Side-chain swaps in a nanobody designed against phosphatidylethanolamine-binding protein

The target was phosphatidylethanolamine-binding protein from Sordariomycetes: MSQVTKSFEEHNIIPDVLPAGTQVPHNLGIHWPKVNLRAPGDRLHRDEVQETPTITTDLKPKDADTQEYVLLMVDPDLTHYNDRTFGQVRHWLVPKVKLSSDGNVSINQAATISPYVGPAPLAAHLVVGESRPSRYTFLLLKHRTAGPPAVLDPDTLKAHYEGDAGQFGGEMQNVIDRMGFDTAVFMQKNGLEVVAGTFMFVEGNVKSTLANAGLLATGVAQKVAGQ

The starting binder was a nanobody, numbered sequentially along its chain: DVQLVESGGGLVQPGGSLRLSCAASGFGDRIEAMGWFRQAPGKEREFIGGIITVLDATYYAVSVKGRFTISRDNSKNTLYLQMNSLRPEDTAVYYCAAKAYDKDKGYKGKNYWGQGTLVTVSS

Computed backbone of the complex, before any changes:
């Protein structure tokens, strides 16, 4: 059992995000300008993890130039630690990811389905008072069968999680589209299996969050200011 | 049984104000988002504003920004729409909507609609 699998079981990433019995054989390194996530479960500061990171892995594929992967980042703790009532928040989703022989993970920005959104504005820990750390989980996924990977698109993803009703407008709909995500269902529907992963706890208080986010414009900032 | 019930509609003069309520029952803690829509005669249903409940974040369409205010009470199951500076073009049936998790469908959410309440803005 790999170090990643042990850590995921210890911190309930298995089974909260990945099905029970899942093996995660390889690690991901996640790199921001000022900080690195080097081991599963590291605690990082919210303000330092907002920019789109770069990614490394110890996975050494035999056919690196031809194999494509899917990169996924989720937060399973939107309301409460280990609360699955509202599903997961999808922070990043990129198909057509390739690995280089030096361990770098190459991201095609034009293929990105869900651009990176750093921890904070989409989660309940924006609520005034003591915040709770979320288990921000990064996964590298591979198709189980040979052949071209399934095409992932935003409308197919929405159909899994929105039901039959009409859309909410604009910016609200963009946030809603990332909520209610189910990693296990997503993997099953797309024939994907996990090959590498990591996770972090993110810390920071409401005051620093209020200073940083454009999403504070109407609701939480008005309540904090006494509105 | 889940239900959304709008109230507070009526006849009001231009420049007036009106407050709509949407009572949500039977949802428990499952509501992810709530919103207001309107449909004028012969027009398509239009999103006018909403709230993502767990974020306590509100959103507004450009056509009503600055005139309409969305709020929710402490129970999180009643949504309000305060409409100020009303114009004849605000005449419509106003619908409450909610997106909520349905236990029988796993994490797949479902949208629910109320029956609507008529707002008429006329001299």
């Amino acid at each position: 059992m790999s170090q990643v699998t042990k850590s995921f079981e210890e911190h309930n990433i298995i089974p909260d995000v990945l099905p029970a019995g899942t093996q995660v054989p390889h690690n991901l390194g996640i790199h921001w300008p000022k900080v690195n996530l080097r081991a599963p479960g590291d605690r990082l500061h919210r303000d330092e993890v907002q920019e789109t990171p770069t990614i490394t892995t110890d996975l050494k594929p035999k056919d690196a130039d031809t194999q494509e992967y899917v990169l996924l980042m989720v937060d399973p703790d939107l309301t409460h630690y280990n609360d699955r009532t509202f599903g997961q928040v999808r922070h990043w989703l990129v198909p057509k990811v390739k690995l280089s022989s030096d361990g770098n993970v190459s991201i095609n920005q034009a293929a990105t389905i869900s651009p990176y959104v750093g921890p904070a504005p989409l989660a309940a820990h924006l609520v005034v008072g003591e915040s709770r750390p979320s288990r921000y989980t990064f996964l590298l996924l591979k198709h189980r069968t040979a052949g071209p990977p399934a095409v992932l698109d935003p409308d197919t993803l929405k159909a899994h999680y929105e039901g039959d009703a009409g859309q909410f407008g604009g910016e609200m709909q963009n946030v809603i589209d990332r909520m209610g995500f189910d990693t296990a269902v997503f993997m099953q529907k797309n024939g994907l299996e996990v090959v590498a992963g990591t996770f972090m706890f993110v810390e920071g208080n409401v005051k620093s969050t209020l200073a940083n986010a454009g999403l504070l414009a109407t609701g939480v900032a008005q309540k904090v200011a006494g509105q | 049984d889940v239900q959304l019930v709008e109230s507070g509609g009526g006849l009001v003069q231009p420049g007036g104000s009106l407050r709509l309520s949407c009572a949500a029952s039977g949802f428990g803690d499952r509501i992810e988002a709530m919103g207001w829509f309107r449909q004028a005669p012969g027009k398509e249903r239009e999103f006018i504003g909403g709230i993502i409940t767990v974020l306590d974040a509100t959103y507004y369409a450009v056509s009503v920004k600055g005139r309409f205010t969305i709020s929710r009470d402490n129970s999180k199951n009643t949504l309000y729409l305060q409409m100020n500076s009303l114009r004849p073009e605000d005449t419509a049936v106003y619908y409450c909507a909610a997106k909520a998790y349905d236990k029988d469908k796993g994490y797949k959410g479902k949208n629910y609609w109320g029956q609507g309440t008529l707002v008429t803005v006329s001299s």

Each variant's structure and change in binding were predicted by computation rather than measured.

The first candidate, I51F/K99S/N111D, greatly underperformed the starting design in silico. Before the swaps, the binder's Ile51 in CDR2 had grazed target Met172, while Lys99 and Asn111 in CDR3 had rested against target Ile176 and Ala165, respectively. The variant could not be placed reliably on the target, so its contacts offered no explanation. The starting sequence remained the working design.

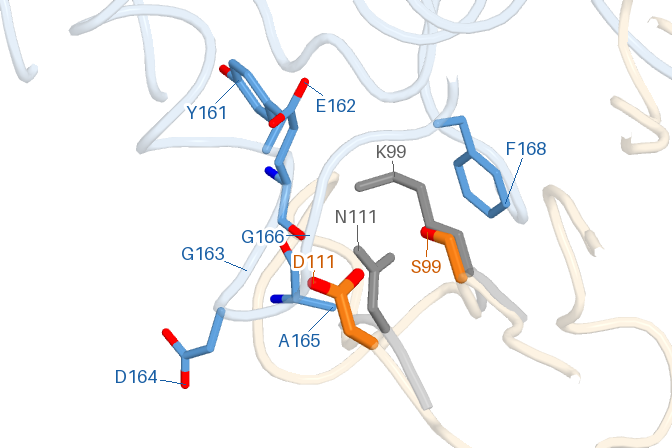
N111D and K99S laid onto the earlier pose near target Asp164, Ala165 and Phe168, with old side chains gray, new ones orange and target residues blue. Dashes in these pictures mark polar contacts in a single prediction; the description keeps to bonds found in a majority of the models.

With E32P/Y101F, predicted binding improved. In CDR1, Pro32 kept the contact that Glu32 had made with target Phe86 but gave up Met179. In CDR3, Phe101 retained target Phe86 and Gly180 and exchanged Thr85 for Tyr161 and Met179. Removing a charge and a hydroxyl plausibly suited this largely nonpolar patch, although neither swap was tested alone. Both entered the working design.

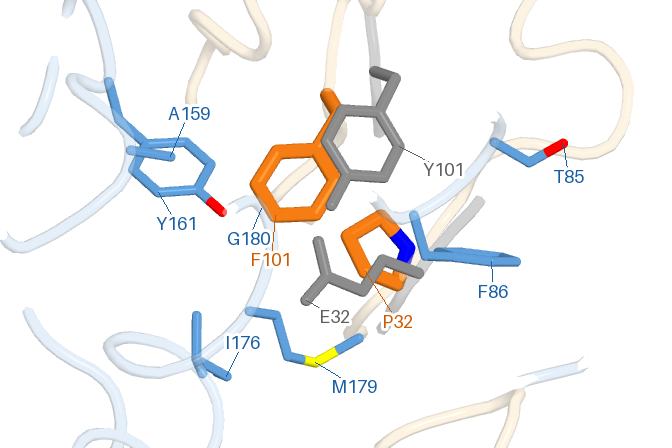
Y101F and E32P beside target Phe86, Tyr161, Met179 and Gly180.

K99A/G109A left predicted binding essentially unchanged and was not kept. The binder's Lys99 had lain against target Tyr161, Phe168 and Ile176, whereas Ala99 reached only Phe168. Further along CDR3, Ala109 preserved a backbone hydrogen bond to target His160, lost that to Glu162 and added contact with Tyr161. The long, charged side chain at position 99 therefore seemed dispensable, unless the two swaps offset each other.

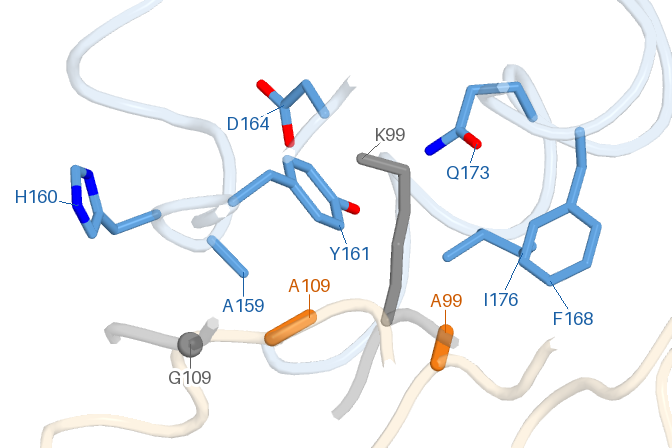
G109A and K99A with target His160, Tyr161, Phe168 and Ile176.

The CDR3 pair Y107E/K110Y brought a predicted loss and was dropped. Tyr107 had hydrogen-bonded to the backbone of target Arg84 and covered Arg84, Phe86, Gly87 and Gly180. In a shifted pose, Glu107 instead formed a salt bridge with target Lys189, while the binder's Tyr110 found no lasting partner. The new charge pair was apparently a poor substitute for the broad contact of an aromatic ring.

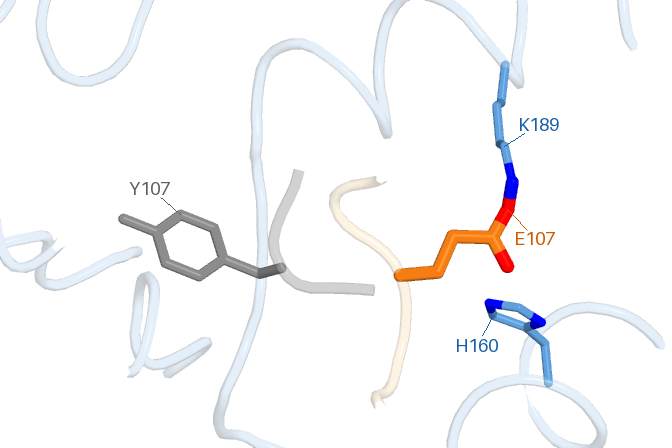
Y107E near target His160 and Lys189, with the old binder laid onto the new pose.

I51Y/I52E, in CDR2, sharply reduced predicted binding and was rejected. Tyr51 only brushed target Met172, as the isoleucine had. Ile52, however, had nestled against target Met172, Val175 and Ile176, and Glu52 lost Ile176 as the binder moved and its Val54 left target Thr79 and Phe86. A likely cause was the cost of stripping water from a carboxylate to set it against a hydrophobic helix face.

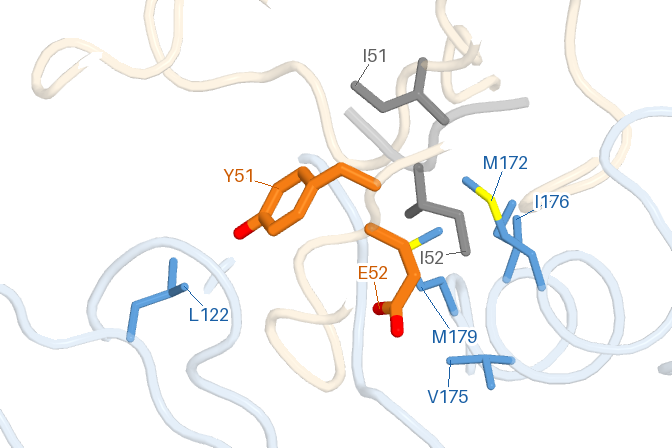
I52E and I51Y alongside target Met172, Val175 and Ile176.

The candidate V54P/G109K outperformed the working design in silico. In CDR2, Pro54 kept target Phe86 and traded Thr79 for the more hydrophobic Leu78 and Met179. Gly109 had offered only backbone hydrogen bonds, but Lys109 bonded through its side chain to the backbone of target Tyr161, Ile176 and Met179, as suits an amino group among carbonyl oxygens. The pose adjusted, and binder Arg30 gained a hydrogen bond to the backbone of target Thr85. Either swap could have supplied the gain, and both were carried forward.

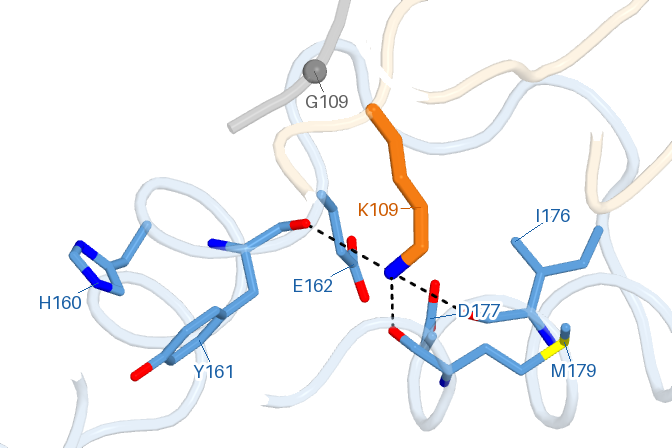
G109K among target Tyr161, Glu162, Ile176 and Met179.

T58D/Y59A/K99Y was expected to hurt binding and was set aside. Position 58 in CDR2 made no persistent contact before or after, but trimming Tyr59 to alanine removed its packing against target Glu171 and Met172. Tyr99 added target Phe168 and hydrogen-bonded to the backbone of Glu162 in place of Asp164. The pose moved, drawing binder Pro32 and Ile52 off target Met179. Lost packing at position 59, added bulk at 99, or both may have been responsible.

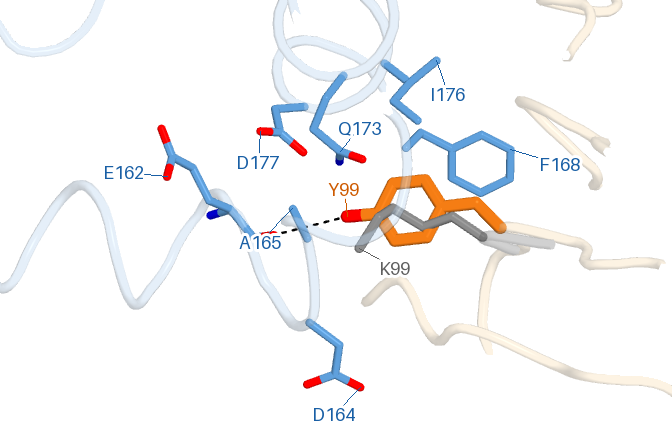
K99Y with target Glu162, Asp164, Phe168 and Ile176.

Y59V/Y112V made little difference to predicted binding, and the working design stood. Val59 lost target Glu171 and only skimmed Met172, suggesting that the ring of Tyr59 was not essential. In CDR3, Val112 maintained the hydrogen bond to target Gln167, which came from the binder's backbone and so did not require tyrosine.

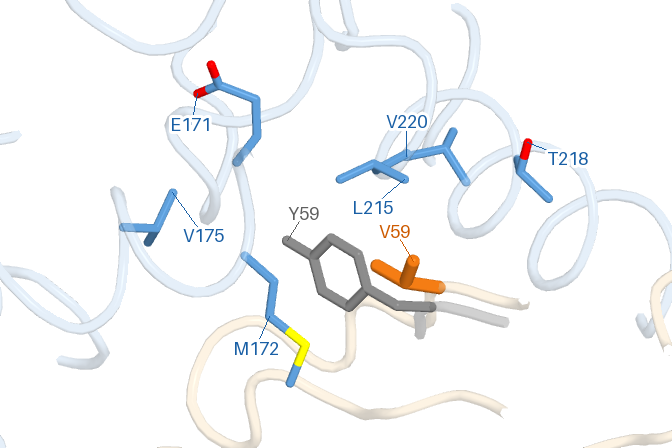
Y59V near target Glu171, Met172 and Val175.

A large predicted loss followed D29H/A33W/A98L, which was discarded. In CDR1, His29 lost the aspartate's faint contact with target Thr85 and Phe86, while Trp33 added Gly169 to the alanine's target partners, Phe168 and Ile176. In CDR3, Leu98 lost a backbone hydrogen bond to target Gln167. The binder shifted, and its framework Phe47 left target Phe168, suggesting that the added bulk had displaced existing contacts.

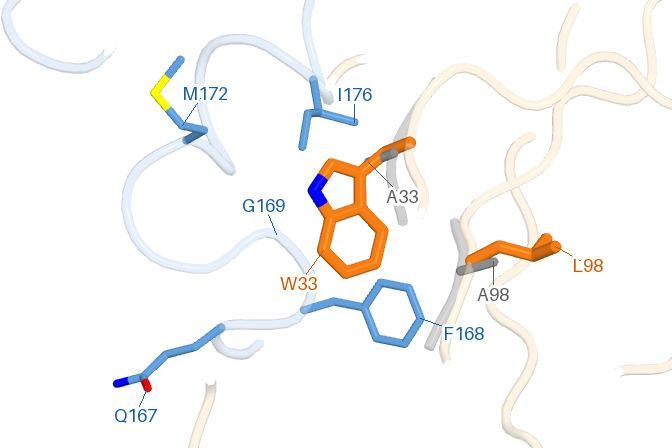
A33W and A98L beside target Gln167, Phe168, Gly169 and Ile176.

D29I/A98F performed about as well as the working design in silico and was not adopted. Ile29 settled against target Thr85. Phe98 lost the hydrogen bond to target Gln167, while binder Lys99 gained a salt bridge with target Glu162. Since a large residue was tolerated at position 98, Trp33 became the likelier cause of the preceding loss.

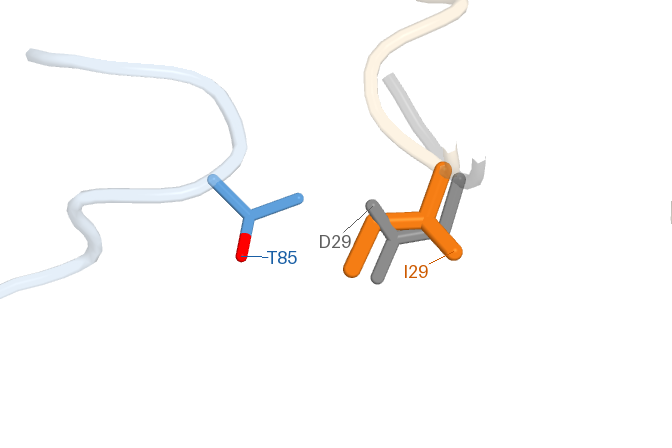
D29I next to target Thr85.

Predicted binding fell steeply with G35F/P54F/F101Q, and none of these swaps was retained. The binder's Gly35, in CDR1, had lain at the edge of target Phe168, while its Pro54 and Phe101 had both met target Phe86. No dependable pose emerged for the variant. Crowding by the new rings and loss of the ring at position 101 were both plausible, but could not be distinguished.

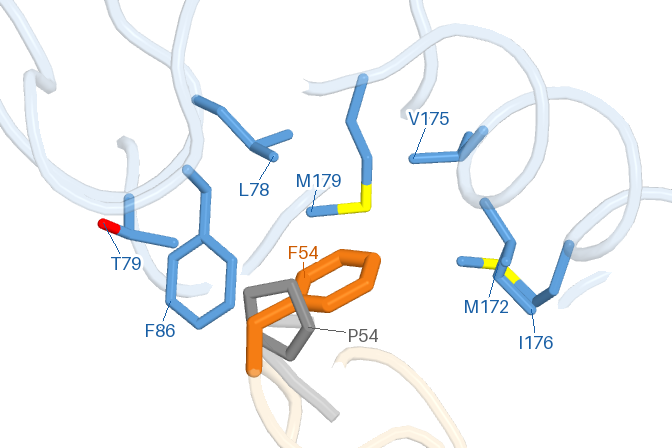
P54F with target Leu78, Phe86 and Met179.

D29A/Y59L/F101K underperformed by a wide margin in silico and was rejected. Ala29 made no lasting contact, and Leu59 kept target Met172 but not Glu171. Lys101 lost the phenylalanine's hold on target Phe86 and Gly180, and the pose changed. Because positions 29 and 59 had tolerated other swaps, replacing an aromatic ring with a charge at position 101 was the most probable cause.

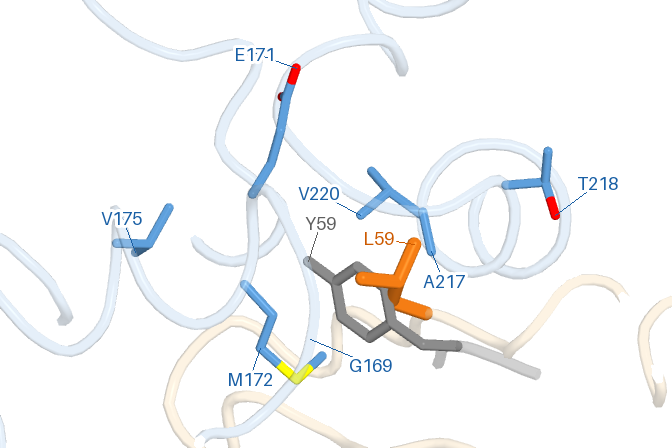
Y59L alongside target Glu171, Met172 and Val175.

For D29W/I52T/N111K, predicted binding was greatly reduced, so the working design was retained. Trp29 scarcely reached target Thr85. Thr52 held target Met172 but surrendered Val175, Ile176 and Met179, and Lys111 moved from target Asp164 and Gln167 to Gly166 and Phe168. As with Glu52, a polar residue covered less of the hydrophobic face than isoleucine, which may explain the loss, though the charge at position 111 could also have contributed.

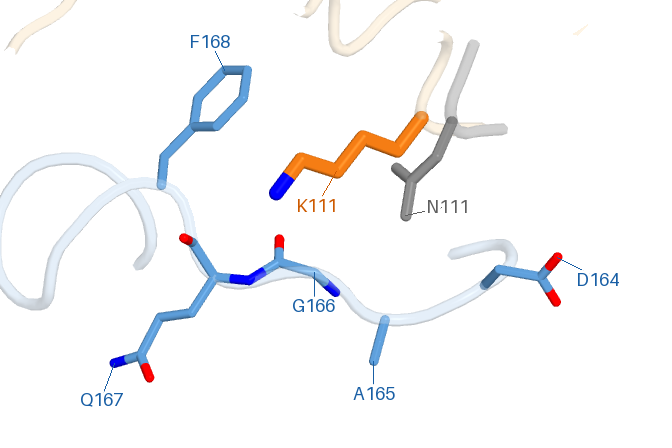
N111K beside the target loop from Asp164 to Phe168.

T53L/K99L produced neither a clear predicted gain nor a loss, and was not kept. In CDR2, Leu53 lost the threonine's marginal contact with target Phe86. Leu99 exchanged the lysine's hydrogen bond to the backbone of target Asp164 for packing against Phe168, while keeping Ile176. Nonpolar contact thus seemed able to replace the polar one at this position.

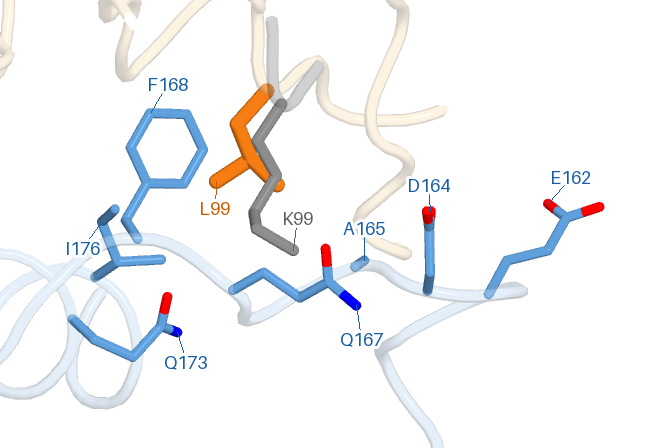
K99L among target Asp164, Phe168 and Ile176.

G35I/K108D reduced predicted binding and was dropped. Ile35 reached target Phe168 and Met172, but the pose shifted, separating binder Ala33 from target Phe168 and breaking the hydrogen bond from binder Arg30 to target Thr85. In CDR3, Asp108 lost the lysine's contact with target Gly163. Together with the Phe35 candidate, this suggested little spare room at position 35, although the charge reversal could not be excluded as a cause.

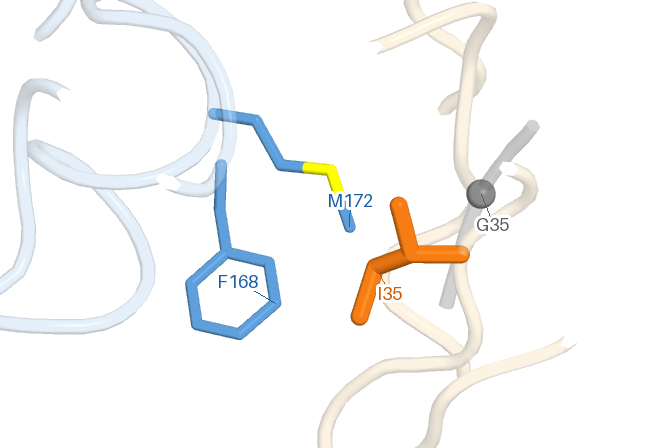
G35I with target Phe168 and Met172.

Predicted binding held steady with D29L/T58L, which was not carried forward. Asp29 had only grazed target Thr85 and Phe86, Thr58 had lacked a regular partner, and neither leucine engaged the target. Added hydrophobicity apparently offered nothing where there was no surface for it to cover.

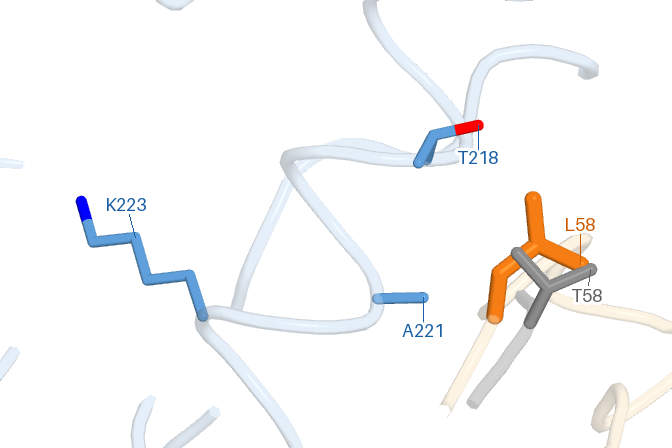
T58L with target Thr218, Ala221 and Lys223.

The CDR3 swaps K99V/K108L/N111I yielded a predicted gain and were adopted. Val99 left target Asp164 and Ile176 for Ala165 and Phe168. Ile111 kept the asparagine's contacts with target Asp164 and Gln167, hydrogen-bonded to Asp164 through its own backbone, and added Ala165 and Phe168. Leu108 touched target Gly163 more lightly than the lysine had. Better nonpolar coverage of target Ala165 and Phe168 was a reasonable explanation, although the swaps were not separated.

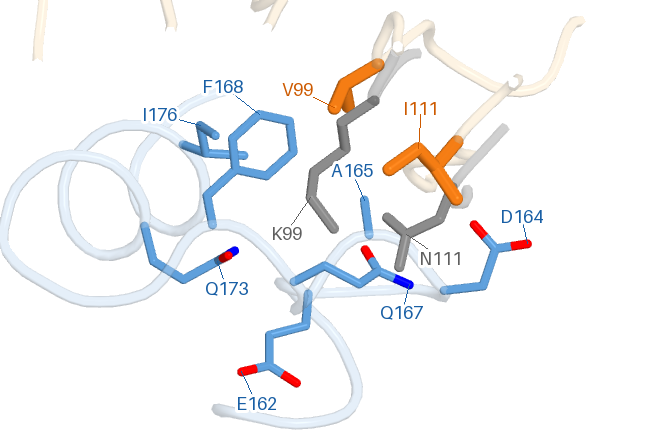
N111I and K99V beside target Asp164, Ala165, Gln167 and Phe168.

That candidate was the best overall. Carrying E32P/V54P/K99V/Y101F/K108L/G109K/N111I, it far outperformed the starting design in silico and had a confidently predicted interface. Its sequence was: DVQLVESGGGLVQPGGSLRLSCAASGFGDRIPAMGWFRQAPGKEREFIGGIITPLDATYYAVSVKGRFTISRDNSKNTLYLQMNSLRPEDTAVYYCAAVAFDKDKGYLKKIYWGQGTLVTVSS

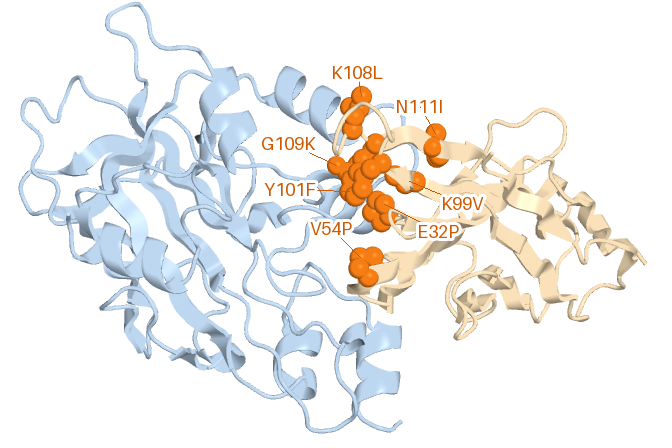
The whole final complex, with the target pale blue, the binder pale orange and side chains that differ from the start as orange spheres.

Taken together, the predictions favored nonpolar coverage of three parts of the target. Around target Phe86 and Met179, they preferred compact prolines at binder positions 32 and 54 and phenylalanine at 101. On the target helix bearing Met172, Val175 and Ile176, they preferred the binder's branched, hydrophobic Ile52. At the target loop containing Ala165 and Phe168, they favored aliphatic residues at binder positions 99 and 111, alongside framework Phe37 and Phe47. The polar contacts of the best design went largely to the target's backbone: binder Arg30 to target Thr85, binder Tyr107 to target Arg84, and the long binder Lys109 to target Tyr161, Ile176 and Met179.

The predictions disfavored candidates that put polar or charged residues in place of binder Ile52 or Phe101, a charge at 107 or 111, or bulk at 33, 35 or 54. Positions 29, 53, 58, 59, 98 and 112 each tolerated at least one swap without benefit. Because every candidate combined swaps, these preferences remained inferences, but they pointed toward side chains that fitted the existing hydrophobic surfaces without pushing neighboring contacts away.